# Interface variants of a minibinder against peptide deformylase 1

The target is peptide deformylase 1 of Xanthomonas campestris pv. campestris, an enzyme that removes the formyl group from newly made proteins.

Target sequence: MIREIIRMGDKRLLRVAPPVTNLGSDELHALVADMFETMDAARGVGLAAPQIAVDLQLMVFGFEASERYPEAPAVPRTALANVQIEPLSDEMENGWEGCLSIPGLRAVIPRHRVIRYSGFAPDGTPIEREAEGFHARVVQHEYDHLVGRLYPSRIENFDTFGFEDVLSYDL

Starting binder, 83 residues: GIEEEVIRLVKEAGYSEIKFVKRHDLYAEDEKLIVFEFKAKDKDGEKVRLYIFVKVDLKTGEWTVAFAFAKNDKGSRYIELKQ

Backbone model:
């Protein structure tokens, strides 16, 4: 089922989400299916449970090719619960970000270039991966939603912030 | 106008010595997003920069604070403004 994506201004985006406690349940699998369907219908590359008003440490992400980010390499299609992130170096990388909860807008956001992230698949299988570049960016973006943070709070140069169909800023 | 009301909300949230820095206006067909930048002092007297995001419905003229945060050299912190 496609869920409604709530938008910036809704206080439910600003909460710190509790852990998932029902790994392996039919309820969790159904929620994950809805999240993937919702993300795909919106042509997103990631979606966090708070964006559909579900207060849980749960995200989905991944794509083979993206119209929004045509230069990005493929990212594995993943559902991830109880997420932890660790930067693996001090290196930061600027890149374009948009958010399904902030439609039509984009900005340049600094992220850690290389991370390790971990969590659990919906069936309870542990996941641990090292990621870099755009893959790392997607995971860091979705993780922010789980701690009540939206990308405008990370903008360093507001000349890069604007409507994507009129914005004229070169990296 | 909106700026004066935003400053009042910021004062009520406990910020003082508020100085206007910049306003960014972003337009779409039926709505406008305004980002106000202020310099201020927080409740502990520390210098912060405030970013207040206001959505304006261009058909009705109604507006709300969509999002707000304070930033210093240590990071960012969300602000609740009671509109």
């Amino acid at each position: 089922m496609i869920r409604e994506i709530i938008r910036m201004g809704d206080k439910r985006l600003l909460r710190v989400a509790p852990p998932v406690t029902n790994l392996g349940s039919d309820e969790l699998h159904a929620l994950v299916a809805d999240m993937f369907e919702t993300m795909d219908a919106a042509r997103g590359v990631g979606l966090a449970a708070p964006q559909i008003a579900v207060d849980l440490q749960l995200m989905v992400f991944g794509f083979e090719a993206s119209e929004r980010y045509p230069e990005a390499p493929a990212v594995p299609r993943t559902a991830l619960a109880n997420v932890q992130i660790e930067p693996l170096s001090d290196e930061m990388e600027n890149g374009w970000e948009g958010c399904l909860s902030i439609p039509g807008l984009r900005a340049v956001i600094p992220r850690h270039r290389v991370i390790r992230y971990s969590g659990f698949a919906p069936d309870g299988t542990p996941i641990e991966r090292e990621a870099e570049g755009f893959h790392a960016r997607v995971v860091q973006h979705e993780y922010d939603h789980l701690v009540g943070r939206l990308y405008p709070s990370r903008i360093e140069n507001f000349d890069t912030f604007g409507f994507e169909d009129v914005l004229s800023y070169d990296l | 106008g909106i700026e004066e009301e935003v400053i009042r909300l910021v004062k009520e949230a406990g910020y003082s010595e508020i100085k206007f820095v910049k306003r960014h206006d972003l337009y779409a067909e039926d709505e406008k997003l305004i980002v106000f930048e202020f310099k201020a002092k927080d409740k502990d007297g520390e210098k912060v920069r405030l970013y207040i995001f206001v959505k304006v419905d261009l058909k009705t003229g109604e507006w709300t604070v969509a999002f707000a945060f304070a930033k210093n050299d240590k990071g960012s912190r969300y602000i609740e403004l009671k509109q």

The site combines an N-terminal stretch of the target, Arg7 to Leu14, with helices and loops near its C-terminus, including Pro152, Phe158, Phe161 and Phe163. The binder faces it with five β-strands. All structures and effects on binding described here come from prediction rather than experiment. Each round edits the running best, initially the starting design.

## Lys71Val

Binder Lys71, on strand 4, only grazes target Ile155. For the modelled complex, Lys71Val is a strongly affinity-reducing change and is dropped. No reliable pose emerges, and the faint original contact does not explain so large a loss.

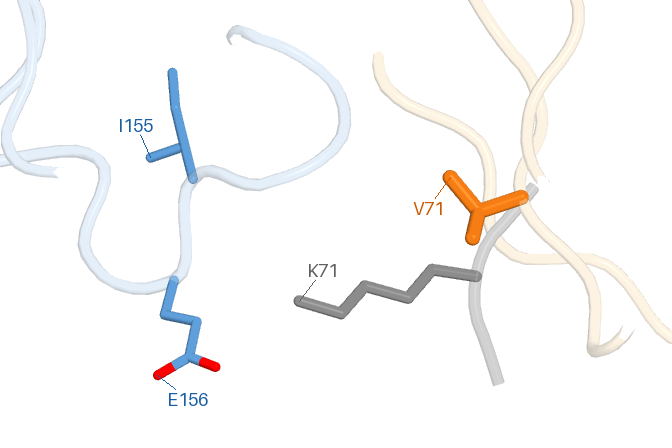
Lys71Val beside target Ile155 and Glu156, with the old side chain gray, the new one orange and target residues blue. Here and below, any dashes link polar atoms that lie close in one sampled model; only those that persist from model to model count as bonds in the text.

## Leu26Tyr/Phe69Lys

Binder Leu26, on strand 1, rests against target Phe161, Gly162 and Phe163, while Phe69, on strand 4, covers target Pro152 and Ser153. In the prediction, Leu26Tyr/Phe69Lys behaves as a severely compromised binder and is set aside. It cannot be placed with confidence. Added polarity at largely nonpolar contacts may be responsible, but neither edit is isolated.

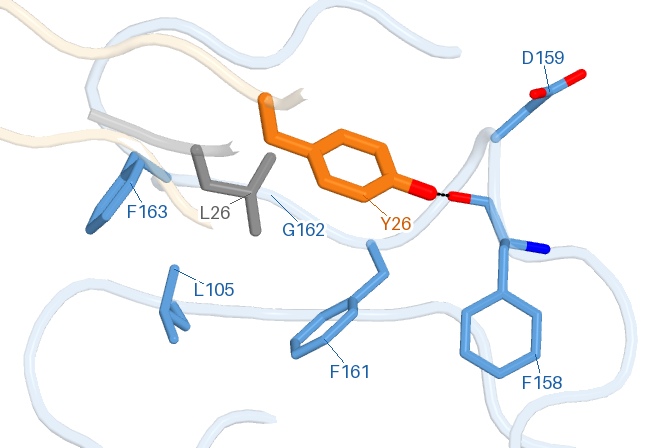
Leu26Tyr near target Phe158, Phe161, Gly162 and Phe163.

## Leu26Phe

The same leucine, against target residues 161 to 163, now becomes phenylalanine. The variant is expected to bind about as well as the running best, so leucine stays. The ring meets the same three residues, suggesting that its extra bulk adds little.

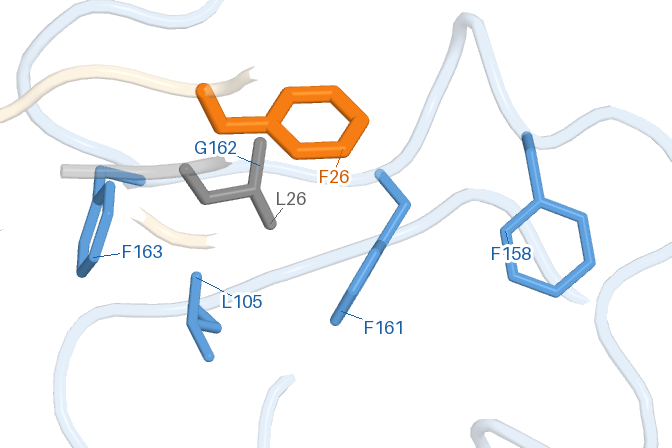
Leu26Phe near target Phe161, Gly162 and Phe163.

## Glu80Val

Glu80, in a binder loop, forms a salt bridge with target Lys11. Glu80Val is predicted to be an affinity-reducing change and is not kept. The variant's placement is uncertain, plausibly because valine has no charge to pair with the lysine.

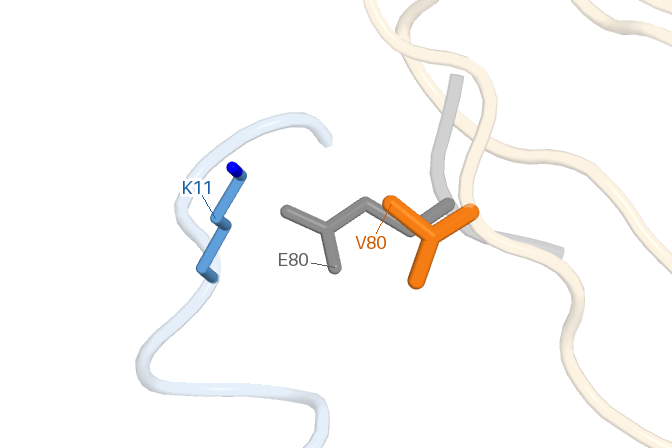
Glu80Val beside target Lys11.

## Ala66Ile

Binder Ala66, on strand 4, makes only glancing contact with target Met8 and Gly9. Ala66Ile behaves as an improved binder in the model and becomes the running best. Isoleucine lies against Met8, and its backbone hydrogen-bonds to that of Gly9. The larger hydrophobic side chain probably fills space beside the methionine and steadies the backbone pairing.

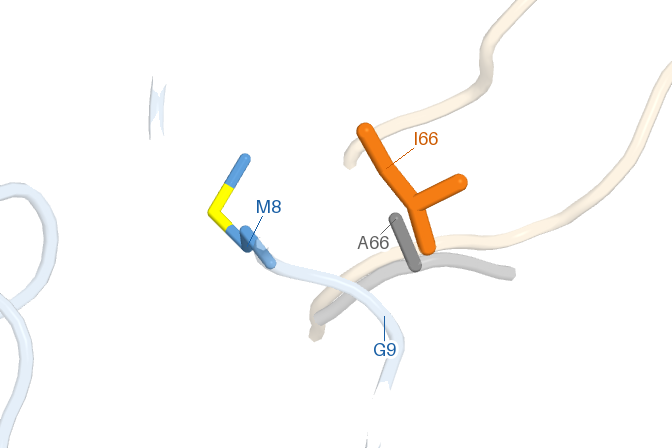
Ala66Ile beside target Met8 and Gly9.

## Phe67His

The next binder residue, Phe67, contacts target Met8, Leu150 and Pro152. Phe67His is predicted to bind more avidly than the running best and is carried forward. Histidine keeps Met8 and Leu150 but releases Pro152. Binder Lys71 gains hydrogen bonds to the backbone of target Ser153 and Ile155, while binder Ser76 switches its hydrogen bond from the Ser153 backbone to target Arg149. The smaller ring may let the sheet settle into these interactions.

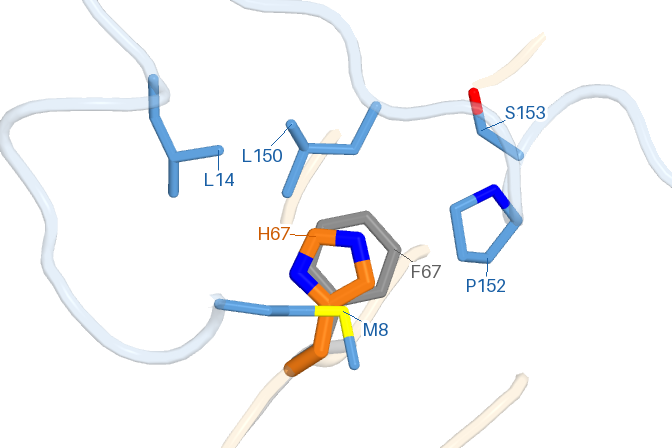
Phe67His near target Met8, Leu150 and Pro152.

## Glu31Tyr

Binder Glu31, on strand 2, scarcely reaches target Phe163. Glu31Tyr is computed to be an affinity-enhancing change and is retained. Tyrosine packs against Phe163, whose nonpolar ring presumably suits an aromatic partner better than a carboxylate.

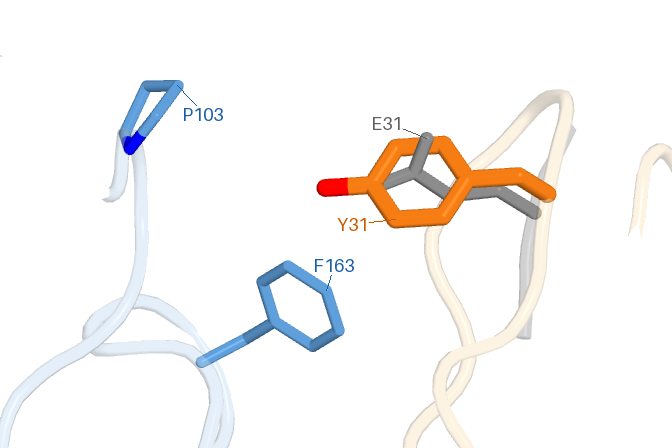
Glu31Tyr near target Pro103 and Phe163.

## Phe69His

Binder Phe69, over target Pro152 and Ser153, is now edited alone. Phe69His behaves as a badly compromised binder in the prediction, so phenylalanine remains. Histidine holds Ser153 but loses Pro152. Binder His67 also loses target Leu150, Lys71 loses its bond to Ser153, and Ser76 returns from Arg149 to the Ser153 backbone. A nonpolar ring on the proline appears to support the surrounding contacts, consistent with the earlier variant containing lysine here.

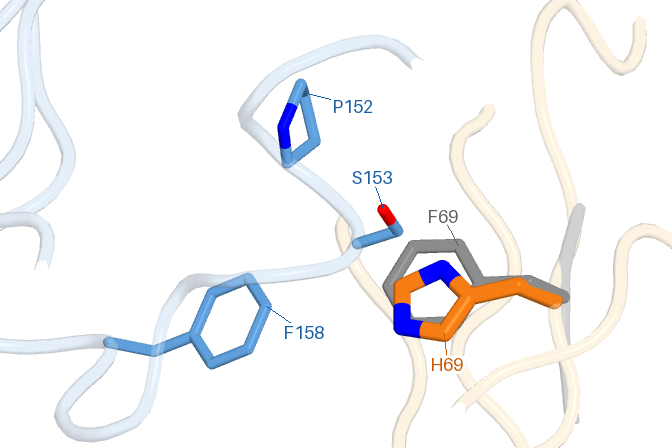
Phe69His near target Pro152, Ser153 and Phe158.

## Tyr51Phe

Binder Tyr51, on strand 3, leans on target Phe158. Tyr51Phe is expected to bind about as well as the running best and is not adopted. The contact persists, suggesting that the hydroxyl contributes little.

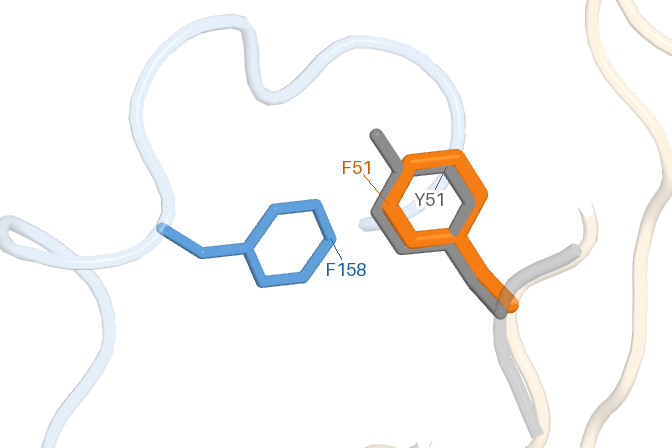
Tyr51Phe beside target Phe158.

## His24Arg/Tyr78Asn

Binder His24, on strand 1, touches target Phe158. Binder Tyr78, on strand 5, lies against target Leu14 and Arg149 and hydrogen-bonds to the Leu150 backbone. His24Arg/Tyr78Asn is an affinity-enhancing change in the model, and both edits are kept. Arg24 still meets Phe158, Asn78 trades the tyrosine's contacts for a hydrogen bond to the backbone of target Gly148, and binder Glu80 adds packing against target Lys11. Arginine may suit the aromatic face, or the compact amide may allow a closer fit, but their contributions cannot be separated.

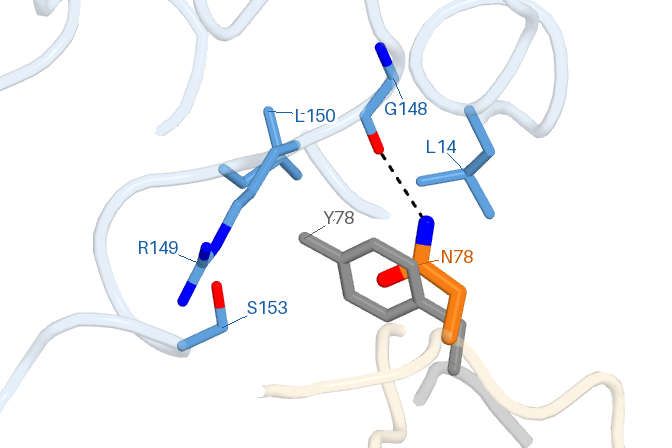
Tyr78Asn near target Leu14, Gly148, Arg149 and Leu150.

## Ser76Val

Binder Ser76, on strand 5, hydrogen-bonds to target Arg149. As modelled, Ser76Val behaves as a binder equivalent to the running best, which is unchanged. Valine rests on target Arg149 and Ser153, so packing may substitute for a bond of modest value.

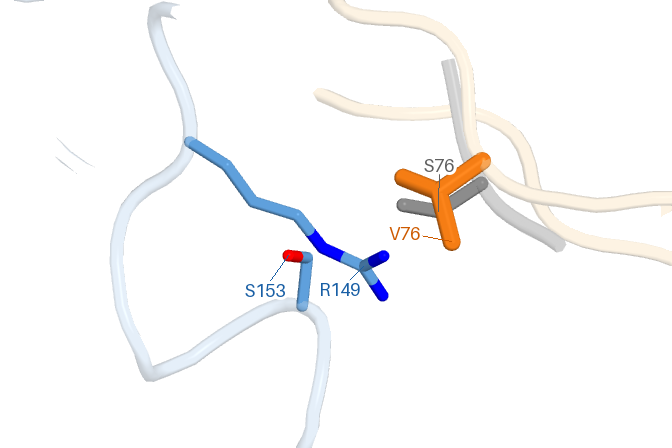
Ser76Val beside target Arg149 and Ser153.

## Ser76Ala

The same serine, bonded to target Arg149, next becomes alanine. This variant is predicted to bind about as well as the running best, and serine stays. Alanine only brushes target Arg149 and Ser153, and binder Glu80 loses its packing against target Lys11. Neither hydrogen bonding nor bulk seems essential at position 76.

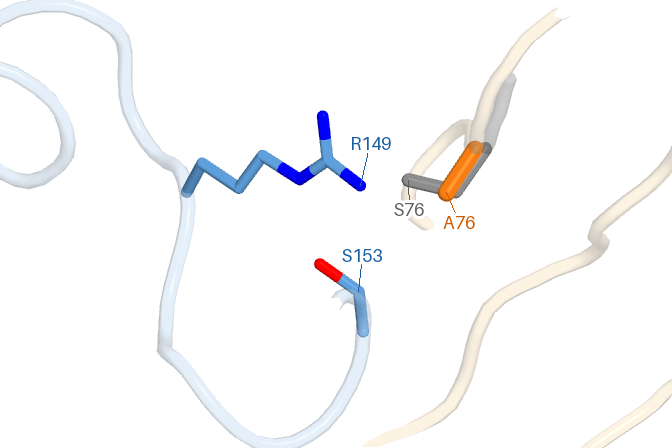
Ser76Ala beside target Arg149 and Ser153.

## Leu33Asp/Tyr51Arg

Binder Leu33, on strand 2, sits against target Phe161, and Tyr51 against target Phe158. Leu33Asp/Tyr51Arg sharply reduces predicted affinity and is discarded. No dependable pose is found. Burying charges against phenylalanines is probably costly, although either edit could dominate.

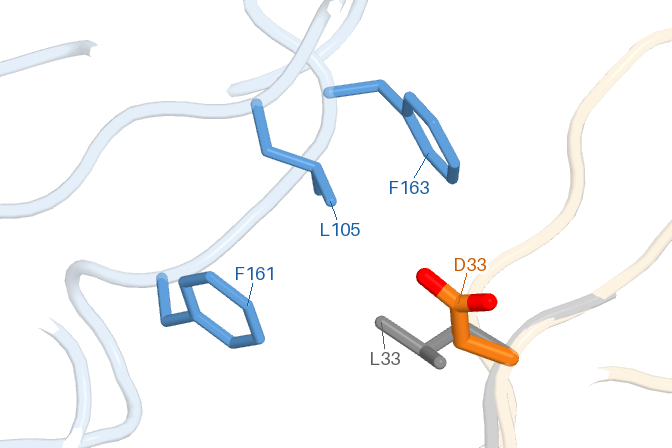
Leu33Asp near target Leu105, Phe161 and Phe163, with the variant laid onto the earlier design's pose.

## Leu33His

Binder Leu33, the neighbour of target Phe161, now changes alone. Leu33His behaves as a greatly compromised binder in the model and is rejected. The binder shifts, leaving His33 just touching target Asn82 and costing binder Ile66 its packing on target Gly9. A polar ring seems a poor replacement for leucine against Phe161.

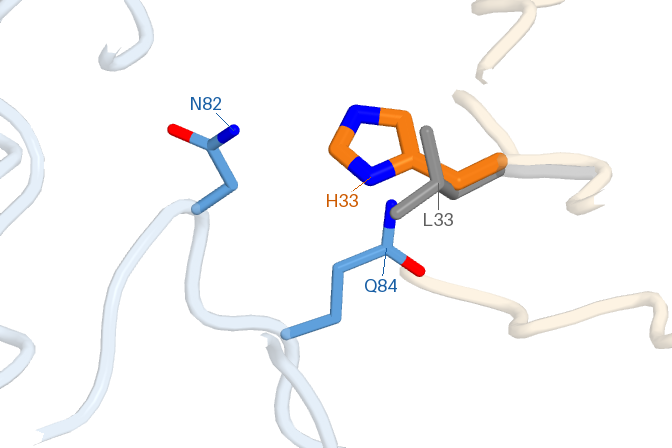
Leu33His near target Asn82 and Gln84, with the old binder laid onto the new pose.

## Leu33Arg

Arginine next replaces the same leucine beside target Phe161. Leu33Arg is expected to bind far less avidly than the running best, so leucine is retained. Its pose is unresolved. All three polar or charged replacements fit the inference that this position needs a hydrophobic side chain.

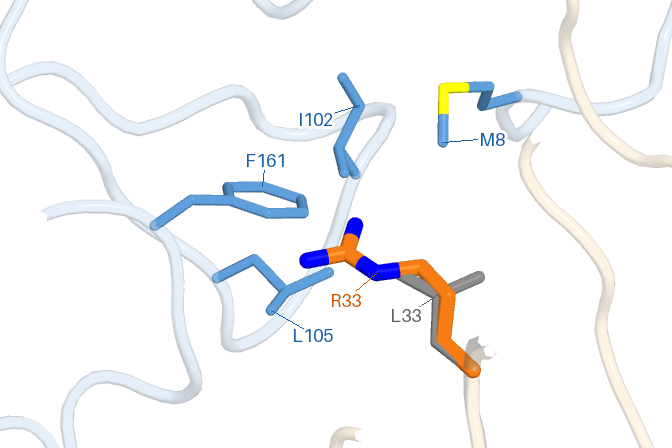
Leu33Arg near target Met8, Ile102, Leu105 and Phe161, with the variant laid onto the earlier design's pose.

## Glu80Asp

Binder Glu80 both packs against target Lys11 and pairs with its charge. Glu80Asp is computed to be an affinity-neutral change, and glutamate stays. Aspartate keeps the salt bridge without the packing. Together with the valine result, this suggests that charge matters more than length.

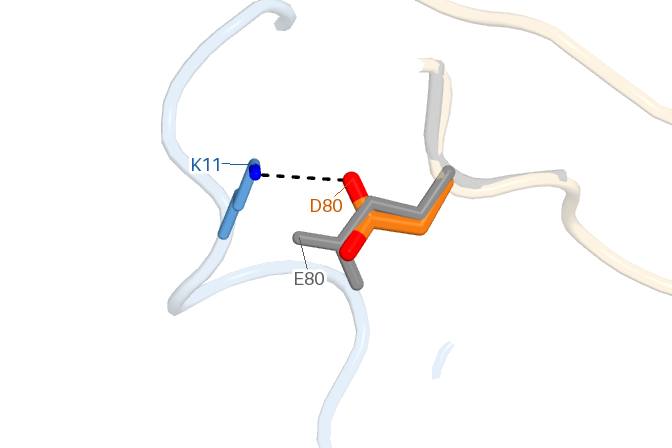
Glu80Asp beside target Lys11.

## Ala66Ile/Phe67His/Glu31Tyr/His24Arg/Tyr78Asn

The best design overall carries these five edits. It has a confidently modelled interface and is predicted to bind far better than the start.

Final sequence: GIEEEVIRLVKEAGYSEIKFVKRRDLYAEDYKLIVFEFKAKDKDGEKVRLYIFVKVDLKTGEWTVIHAFAKNDKGSRNIELKQ

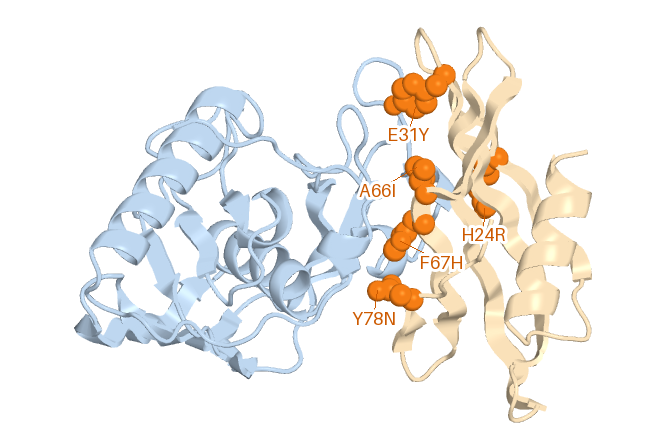
The final complex, with the target pale blue, the binder pale orange and side chains that differ from the start as orange spheres.

The predictions favor a largely nonpolar surface over the target's three phenylalanines. Binder Leu33 meets Phe161, Tyr31 meets Phe163, leucine or phenylalanine at 26 spans both, and tyrosine or phenylalanine at 51 meets Phe158. Binder Val35 and Phe53 share this patch but are untested. Nearby, the predictions favor Phe69 on target Pro152, with Ile66 and the compact His67 against target Met8.

Among polar binder residues, they favor Lys71 near the target backbone, an acid at 80 opposite target Lys11, and Arg24 with Asn78 as a pair, while position 76 accepts serine, alanine or valine. They disfavor valine at 71 or 80, and polar or charged side chains at 33 or 69.